# Designing a nanobody against a phage head closure protein

The target is a phage head closure protein from Tissierellia: MTYDCEVLLIKAVNAVDEGGDTIQTETERSVLASKLDYRSKEFYQAFTNGLKPSITFAVNKYEYDNERVLKFEDDRYKIIDVYPVKAKDESEFESLALLCEAVV

The starting nanobody, numbered sequentially along its chain: EVQLVESGGGLVQAGGSLRLSCAASGSTFIAIIMRWYRQAPGKQRELVASIFLGGYANYVDSVKGRFTISRDNAENTLYLQMNSLKPEDTAVYYCWDSPLDPNSPEYWGQGTQVTVSS

Predicted complex (target, then binder):
Amino acid sequence: MTYDCEVLLIKAVNAVDEGGDTIQTETERSVLASKLDYRSKEFYQAFTNGLKPSITFAVNKYEYDNERVLKFEDDRYKIIDVYPVKAKDESEFESLALLCEAVV
Amino acid sequence: EVQLVESGGGLVQAGGSLRLSCAASGSTFIAIIMRWYRQAPGKQRELVASIFLGGYANYVDSVKGRFTISRDNAENTLYLQMNSLKPEDTAVYYCWDSPLDPNSPEYWGQGTQVTVSS
């Protein structure tokens, strides 16, 4: 697995503004990823659930923290499923595939 | 307002089994992640198991091989099959959903009591 692209994992967080009110902001965390070019069973299963999968990224398992949105090349994507990708050998950490649907 | 409602808890002897369910009331949504948590008296709430939309599941070490998390996406229902129960599994069990819609909040259930006697 060659991690040759970058995605920004997006997470909503609660913050307190200067008036003491709770507001929701976004954080972005840059992670290295591999763009997967094959269609998994999860890809086809998403169609049966009425979703529109378009692109899949593999990231290191420990980089993913339940984010629901990512950015790639300035486009936003919803993460619609997550599943493991087999490690090539014992020296690699496990990867998770992030199955994505484009946000228009 | 979405409410998550757990059921299936109760009193069971050690070595026994229970099946917990969690259903959403008030509306329908798709969750990317569903989880079971538990909280024993005097302890912090702890994660038990997680499951993603397509069925990928993770477990805390103390329940691996004994508990099975599953979800029925058509019924929007989360399950926890608990086998080989131990007194240490005694707790209030909570379900938790993270909706696919990133603008939706995460939801908690109110809990169901599981008591395992020796």
């Amino acid at each position: 697995m060659t991690y040759d692209c970058e995605v920004l994992l997006i997470k909503a967080v609660n913050a307190v503004d200067e008036g003491g009110d709770t507001i929701q902001t976004e954080t972005e965390r840059s992670v290295l990823a591999s763009k997967l070019d094959y269609r998994s069973k999860e890809f086809y299963q998403a169609f049966t659930n009425g979703l529109k999968p378009s692109i899949t990224f593999a990231v290191n398992k420990y980089e993913y923290d339940n984010e629901r949105v990512l950015k790639f090349e300035d486009d936003r994507y919803k993460i619609i499923d997550v599943y493991p990708v087999k490690a090539k050998d014992e020296s690699e950490f496990e990867s998770l595939a992030l199955l994505c649907e484009a946000v228009v | 307002e979405v409410q998550l409602v757990e059921s299936g808890g109760g009193l069971v002897q050690a070595g026994g089994s229970l099946r917990l369910s969690c259903a959403a009331s008030g509306s329908t949504f798709i969750a990317i992640i569903m989880r079971w948590y538990r909280q024993a008296p005097g302890k912090q709430r702890e994660l038990v198991a997680s499951i993603f939309l397509g069925g990928y599941a993770n477990y805390v070490d103390s329940v691996k091989g004994r508990f099975t998390i599953s979800r029925d996406n058509a019924e929007n229902t989360l399950y926890l099959q608990m086998n080989s129960l131990k007194p240490e599994d005694t707790a209030v069990y909570y379900c938790w959903d993270s909706p696919l819609d990133p603008n939706s909040p995460e939801y908690w259930g109110q809990g169901t009591q599981v008591t395992v006697s020796s």

All structures and binding changes here are computed predictions, unconfirmed by measurement.

## 1. Y56K and P99H

Problem: Is predicted binding gained or reduced with the nanobody mutations Y56K and P99H?

Solution: Greatly reduced, so the start remains the running best. In CDR2, Y56 rests against target Y83, P84 and L96, while in CDR3 the P99 backbone hydrogen-bonds to target R68. Lysine may suit that nonpolar patch poorly, but the variant has no reliable pose to show it.

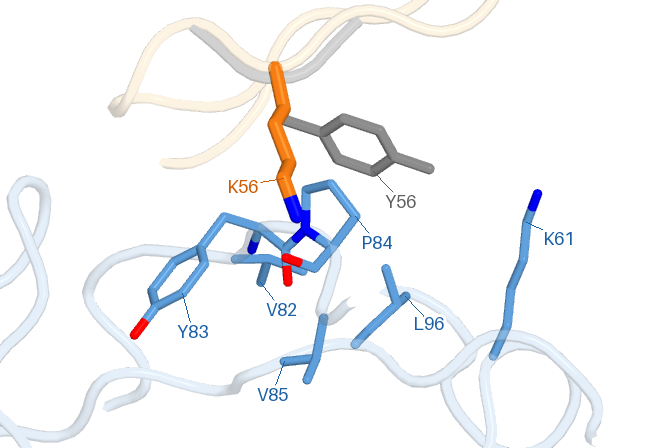
Y56K overlaid on the earlier pose near target Y83, P84 and L96, with the old side chain gray, the new orange and target residues blue. Dashes in these pictures mark polar contacts in a single prediction; the discussion ignores those that don't recur across predictions.

## 2. A31S, Y56I and P102Y

Problem: Are A31S, Y56I and P102Y predicted to strengthen or weaken binding?

Solution: Predicted to weaken it sharply. A31 in CDR1 has no lasting contact, whereas P102 in CDR3 lies against target V69 and K78. Losing the Y56 ring or the rigid proline could explain why the variant's placement is uncertain.

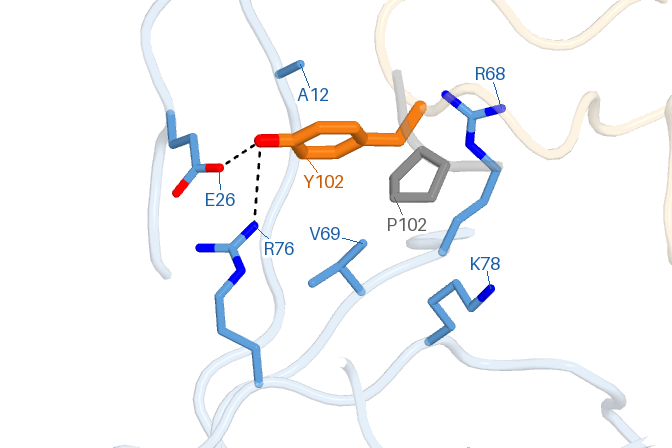
P102Y beside target R68, V69 and K78.

## 3. I32N and R35T

Problem: How should the I32N, R35T variant rank in predicted binding?

Solution: Far below the running best. In CDR1, I32 nestles against target R68, I79 and I80, and R35 hydrogen-bonds to target N66. No dependable pose emerges; asparagine may be too polar for those isoleucines, and threonine too short for the bond.

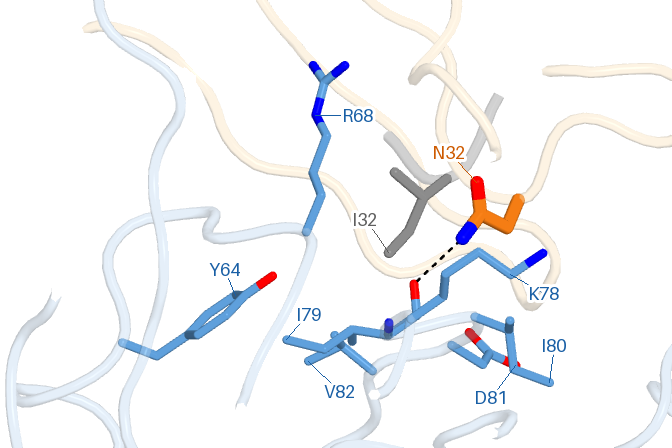
I32N beside target R68, I79 and I80.

## 4. I33V, F52L and P102D

Problem: Is modelled binding gained or reduced with I33V, F52L and P102D?

Solution: Heavily reduced. Beforehand, I33 in CDR1 meets target N66, and F52 in CDR2 covers target Y64 and V82. Both shrink, while position 102 gains a charge near target V69. Any of these might account for the unresolved pose.

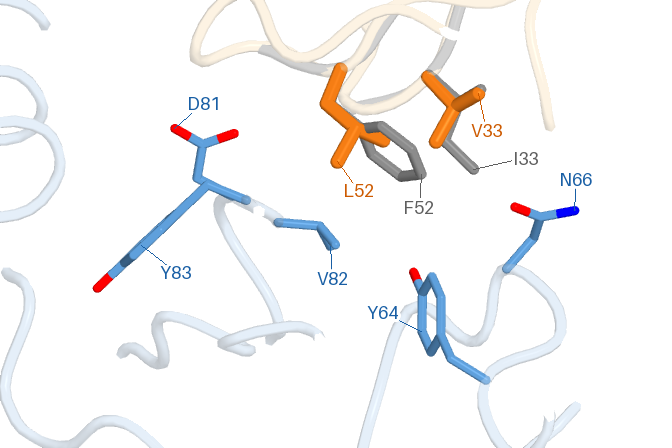
F52L and I33V overlaid on the earlier pose near target Y64, N66 and V82.

## 5. I32L, F52H and S98L

Problem: Are I32L, F52H and S98L expected to strengthen or weaken binding?

Solution: Expected to strengthen it, and this becomes the running best. In CDR3, S98 only grazes target R68, but L98 lies against both N66 and R68, and the binder's P102 backbone gains a hydrogen bond to that arginine. L32 keeps target I79 and I80 while trading R68 for D81. H52 keeps target V82 but loses Y64. Fuller packing around target R68 plausibly helps, though no mutation is tested alone.

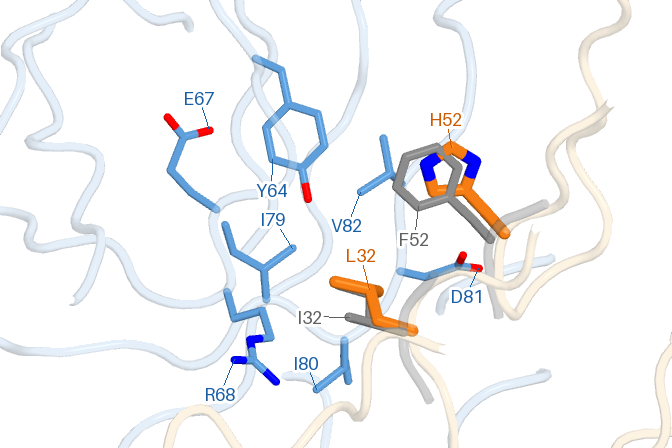
I32L and F52H beside target I79, I80, D81 and V82.

## 6. G54Y, L98E and P102Y

Problem: Where does predicted binding rank with G54Y, L98E and P102Y?

Solution: Far below the running best, with no trustworthy pose. The G54 backbone in CDR2 hydrogen-bonds to target D81, perhaps in a shape that favors glycine. The other mutations replace side chains resting on target N66, R68, V69 and K78.

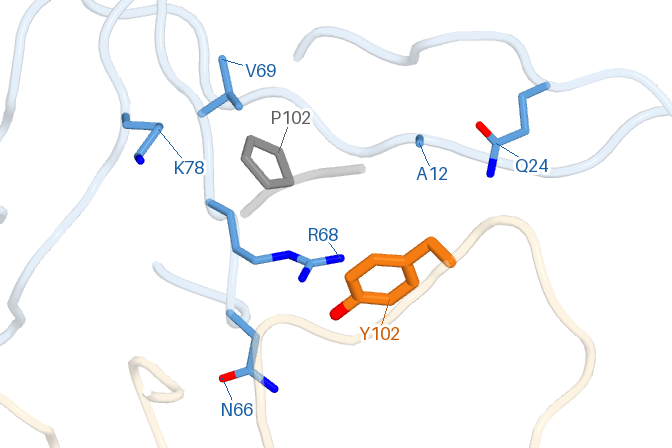
P102Y overlaid on the earlier pose near target R68, V69 and K78.

## 7. L32I and W96F

Problem: Is computed binding gained or reduced with L32I and W96F?

Solution: Greatly reduced. I32 keeps target I80 but loses I79 and D81, while CDR3 position 96 only brushes target N66 either way. Binder L100 gains target K78, but Y56 loses target Y83 and P102 its bond to target R68. Leucine's shape may fit better here, or the missing tryptophan may shift the loops.

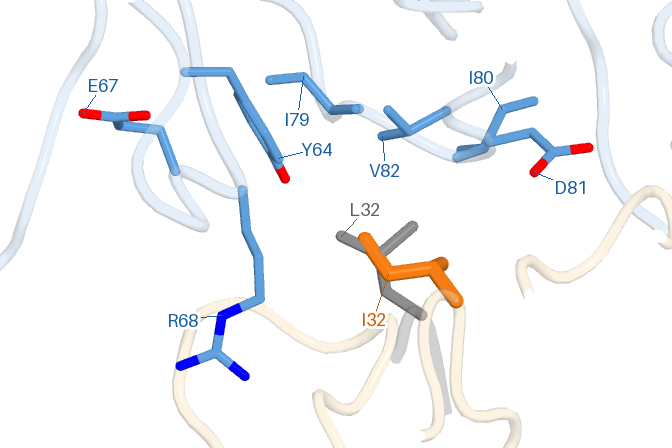
L32I beside target I79, I80 and D81.

## 8. L32H, R35T and L53T

Problem: Are L32H, R35T and L53T predicted to strengthen or weaken binding?

Solution: Predicted to weaken it severely, leaving the pose in doubt. L53 in CDR2 only skims target N49, L51, I80 and D81. Likelier costs are a polar histidine against target I79 and I80, or losing R35's bond to target N66.

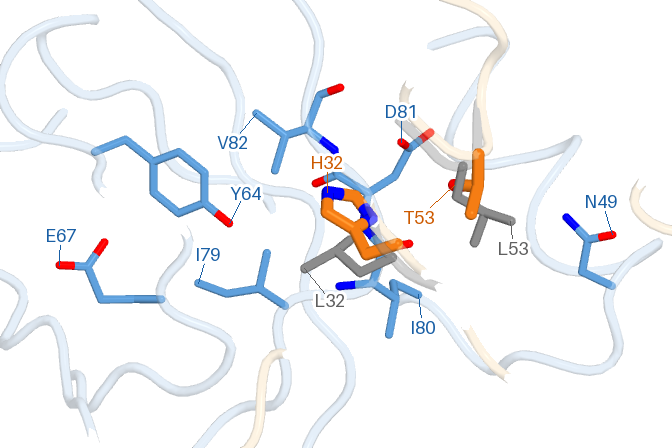
L32H and L53T overlaid on the earlier pose near target I79, I80 and D81.

## 9. L53N and S104E

Problem: How should the L53N, S104E variant rank in predicted binding?

Solution: About level with the running best, and neither mutation is kept. N53 hydrogen-bonds to the backbone of target I80 and leans on D81, without evident net benefit. In CDR3, E104 retains serine's backbone bond to target R68, a contact that does not directly use the binder's side chain.

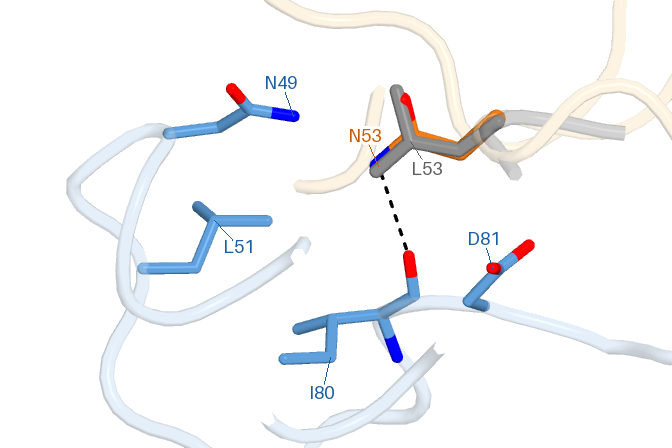
L53N beside target N49, L51, I80 and D81.

## 10. I33N and M34K

Problem: Is predicted binding gained or reduced with I33N and M34K?

Solution: Gained, and both CDR1 mutations join the running best. N33 has less contact with target N66 than isoleucine has, and position 34 makes no lasting target contact before or after. Binder I30 settles onto target L51, while R35 loses its bond to target N66. The loop may rearrange, but the contacts do not clearly explain the gain.

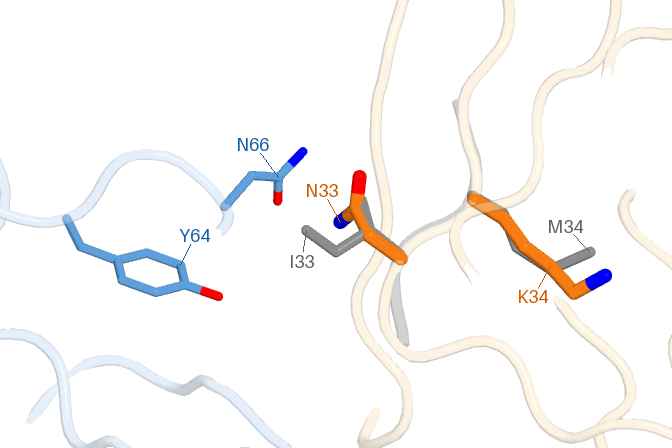
I33N and M34K with target Y64 and N66.

## 11. I30W and L53H

Problem: Are I30W and L53H expected to strengthen or weaken binding?

Solution: Expected to weaken it greatly. In the running best, I30 in CDR1 meets target L51, and the L53 backbone bonds to target D81. Bulky rings may crowd this corner, although the variant cannot be placed reliably.

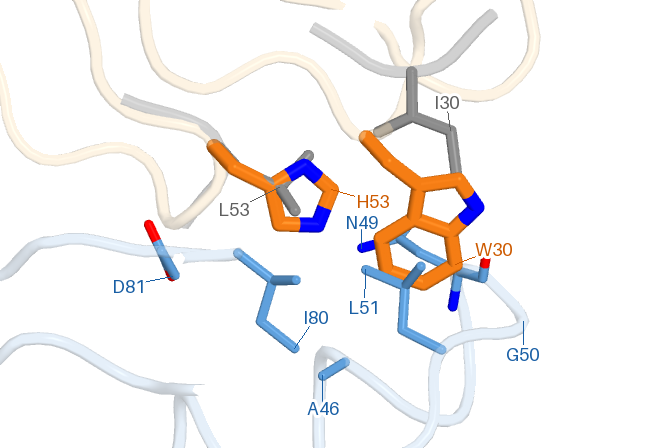
I30W and L53H overlaid on the earlier pose near target N49, L51 and D81.

## 12. H52Q and P99Y

Problem: Where does modelled binding rank with H52Q and P99Y?

Solution: Far below the running best, with no settled pose. H52Q removes the ring against target V82. P99Y frees a backbone that proline may hold ready to bond with target R68.

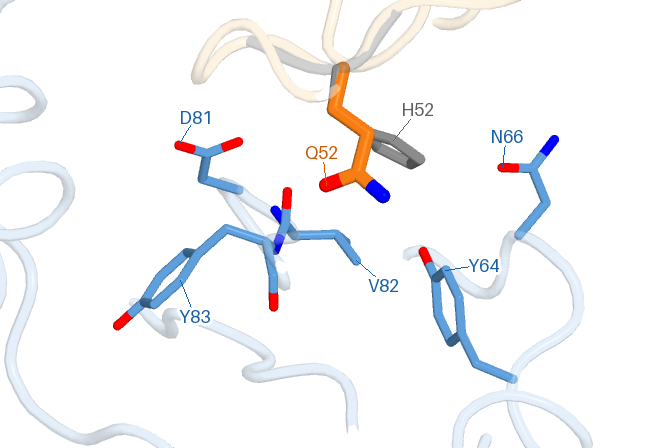
H52Q overlaid on the earlier pose near target Y64 and V82.

## 13. L53V and L98V

Problem: Is predicted binding gained or reduced with L53V and L98V?

Solution: Sharply reduced, and the pose is uncertain. Valine stays nonpolar but is shorter and branches nearer the backbone. It might disturb position 53's bond to target D81, or fall short of target N66 and R68 from position 98.

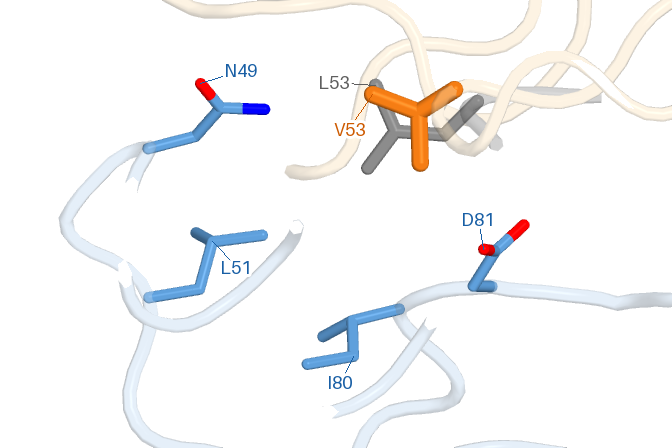
L53V beside target L51, I80 and D81.

## 14. R35E, P99I and S104T

Problem: Are R35E, P99I and S104T predicted to strengthen or weaken binding?

Solution: Predicted to weaken it heavily. R35 now only grazes target N66, but the P99 and S104 backbones hold target R68. Since position 104 accepts glutamate in design 9, the lost proline or reversed charge seems more suspect, though no firm pose confirms this.

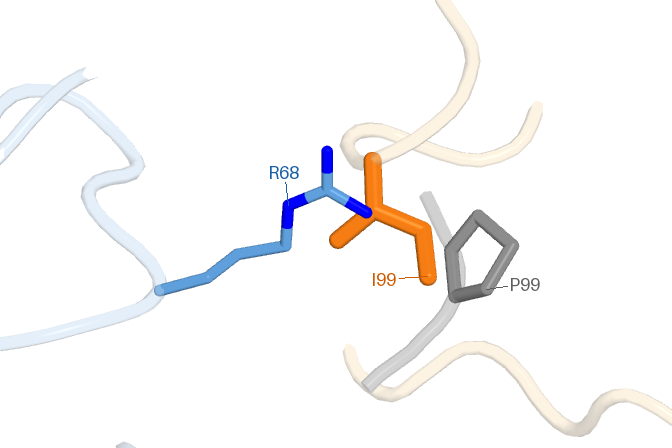
P99I overlaid on the earlier pose near target R68.

## 15. L53T and Y56D

Problem: How should the L53T, Y56D variant rank in predicted binding?

Solution: Far below the running best. D56 forms a salt bridge with target K61 and keeps P84 and L96, but loses Y83. T53 touches target D81 without the earlier backbone bond. Binder H52 gains target Y64, and G54 a backbone bond with target V82, yet L32 loses target I79, I80 and D81. The new contacts apparently cannot repay those losses.

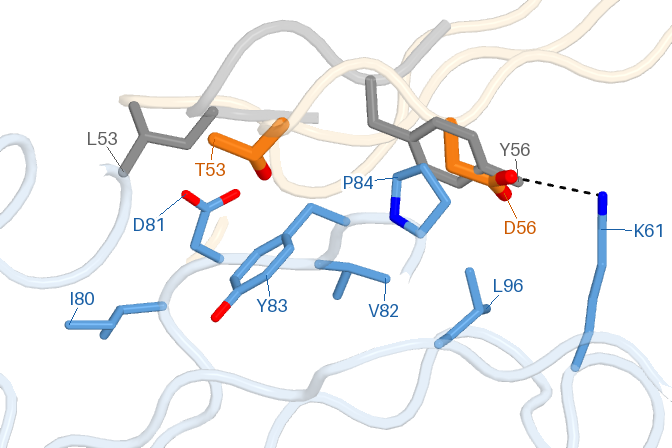
Y56D and L53T beside target K61, D81, Y83 and P84.

## 16. R35T, L53E and G54Y

Problem: Is computed binding gained or reduced with R35T, L53E and G54Y?

Solution: Greatly reduced, with no credible pose. R35 has little contact to lose, but the L53 and G54 backbones bond to target D81. Glutamate may repel that aspartate, and tyrosine may distort the loop.

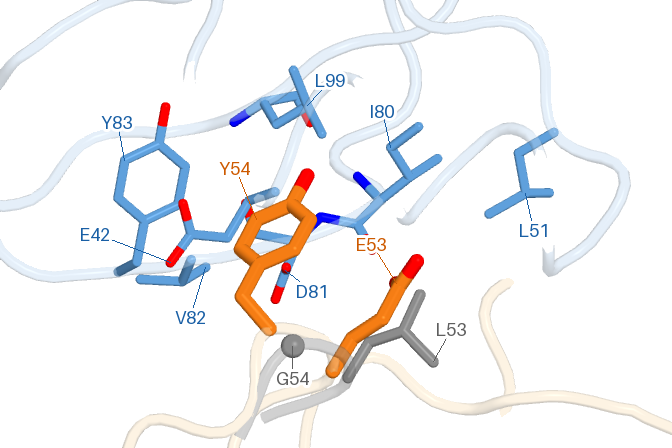
L53E and G54Y overlaid on the earlier pose near target I80, D81 and V82.

## 17. R35L and Y56R

Problem: Are R35L and Y56R predicted to strengthen or weaken binding?

Solution: Predicted to weaken it severely. R35L removes a charge near target N66, and Y56R puts one where the ring meets target Y83, P84 and L96. The pose is unreliable, but lost aromatic packing is again plausible.

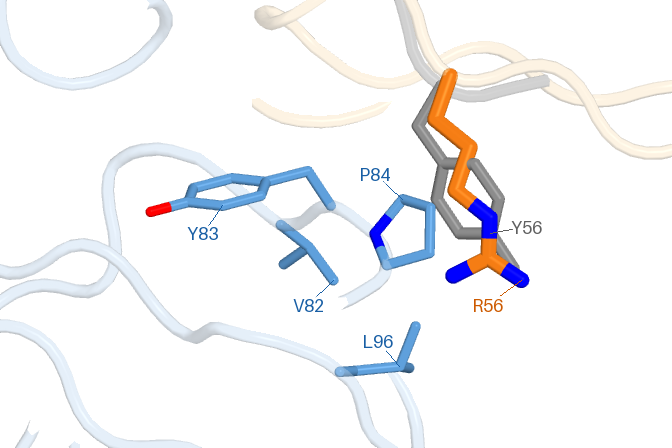
Y56R overlaid on the earlier pose near target Y83, P84 and L96.

## What the target wants

The best design is design 10, which carries I32L, I33N, M34K, F52H and S98L and is predicted to bind far better than the start, with a confidently modelled interface.

Its sequence: EVQLVESGGGLVQAGGSLRLSCAASGSTFIALNKRWYRQAPGKQRELVASIHLGGYANYVDSVKGRFTISRDNAENTLYLQMNSLKPEDTAVYYCWDLPLDPNSPEYWGQGTQVTVSS

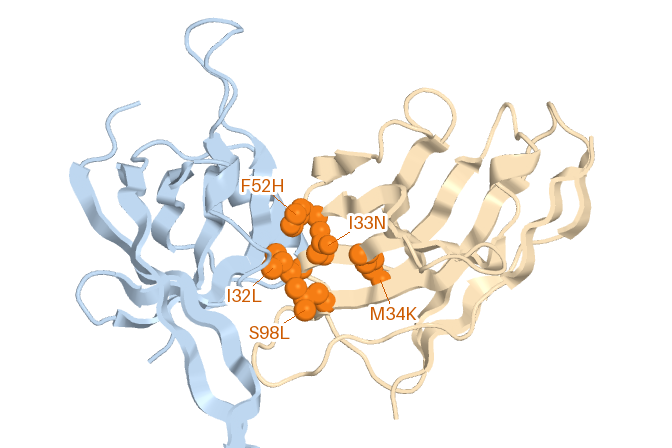
The final complex, with the target pale blue, the binder pale orange and side chains that differ from the start as orange spheres.

The predictions favor a binder that covers the target strand from K78 to P84. They favor leucine at 32 against target I79, I80 and D81, a ring at 52 against target V82, and tyrosine at 56 against target Y83, P84 and L96. Nonpolar I30 and L100 cover target L51, and leucine at 98 reaches target N66 and R68. The polar pair N33 and K34 is also favored, for unclear reasons.

The modelled hydrogen bonds come from the binder's backbone: L53 and G54 engage target D81, while P99, D101, P102 and S104 engage target R68. That suggests preserving loop shape, with glycine at 54 and prolines at 99 and 102.

The predictions disfavor designs that replace those residues, make position 32 polar, shorten or charge L98, or remove the Y56 ring, even in exchange for a salt bridge. Every design changes several residues, so each preference for a single position remains an inference.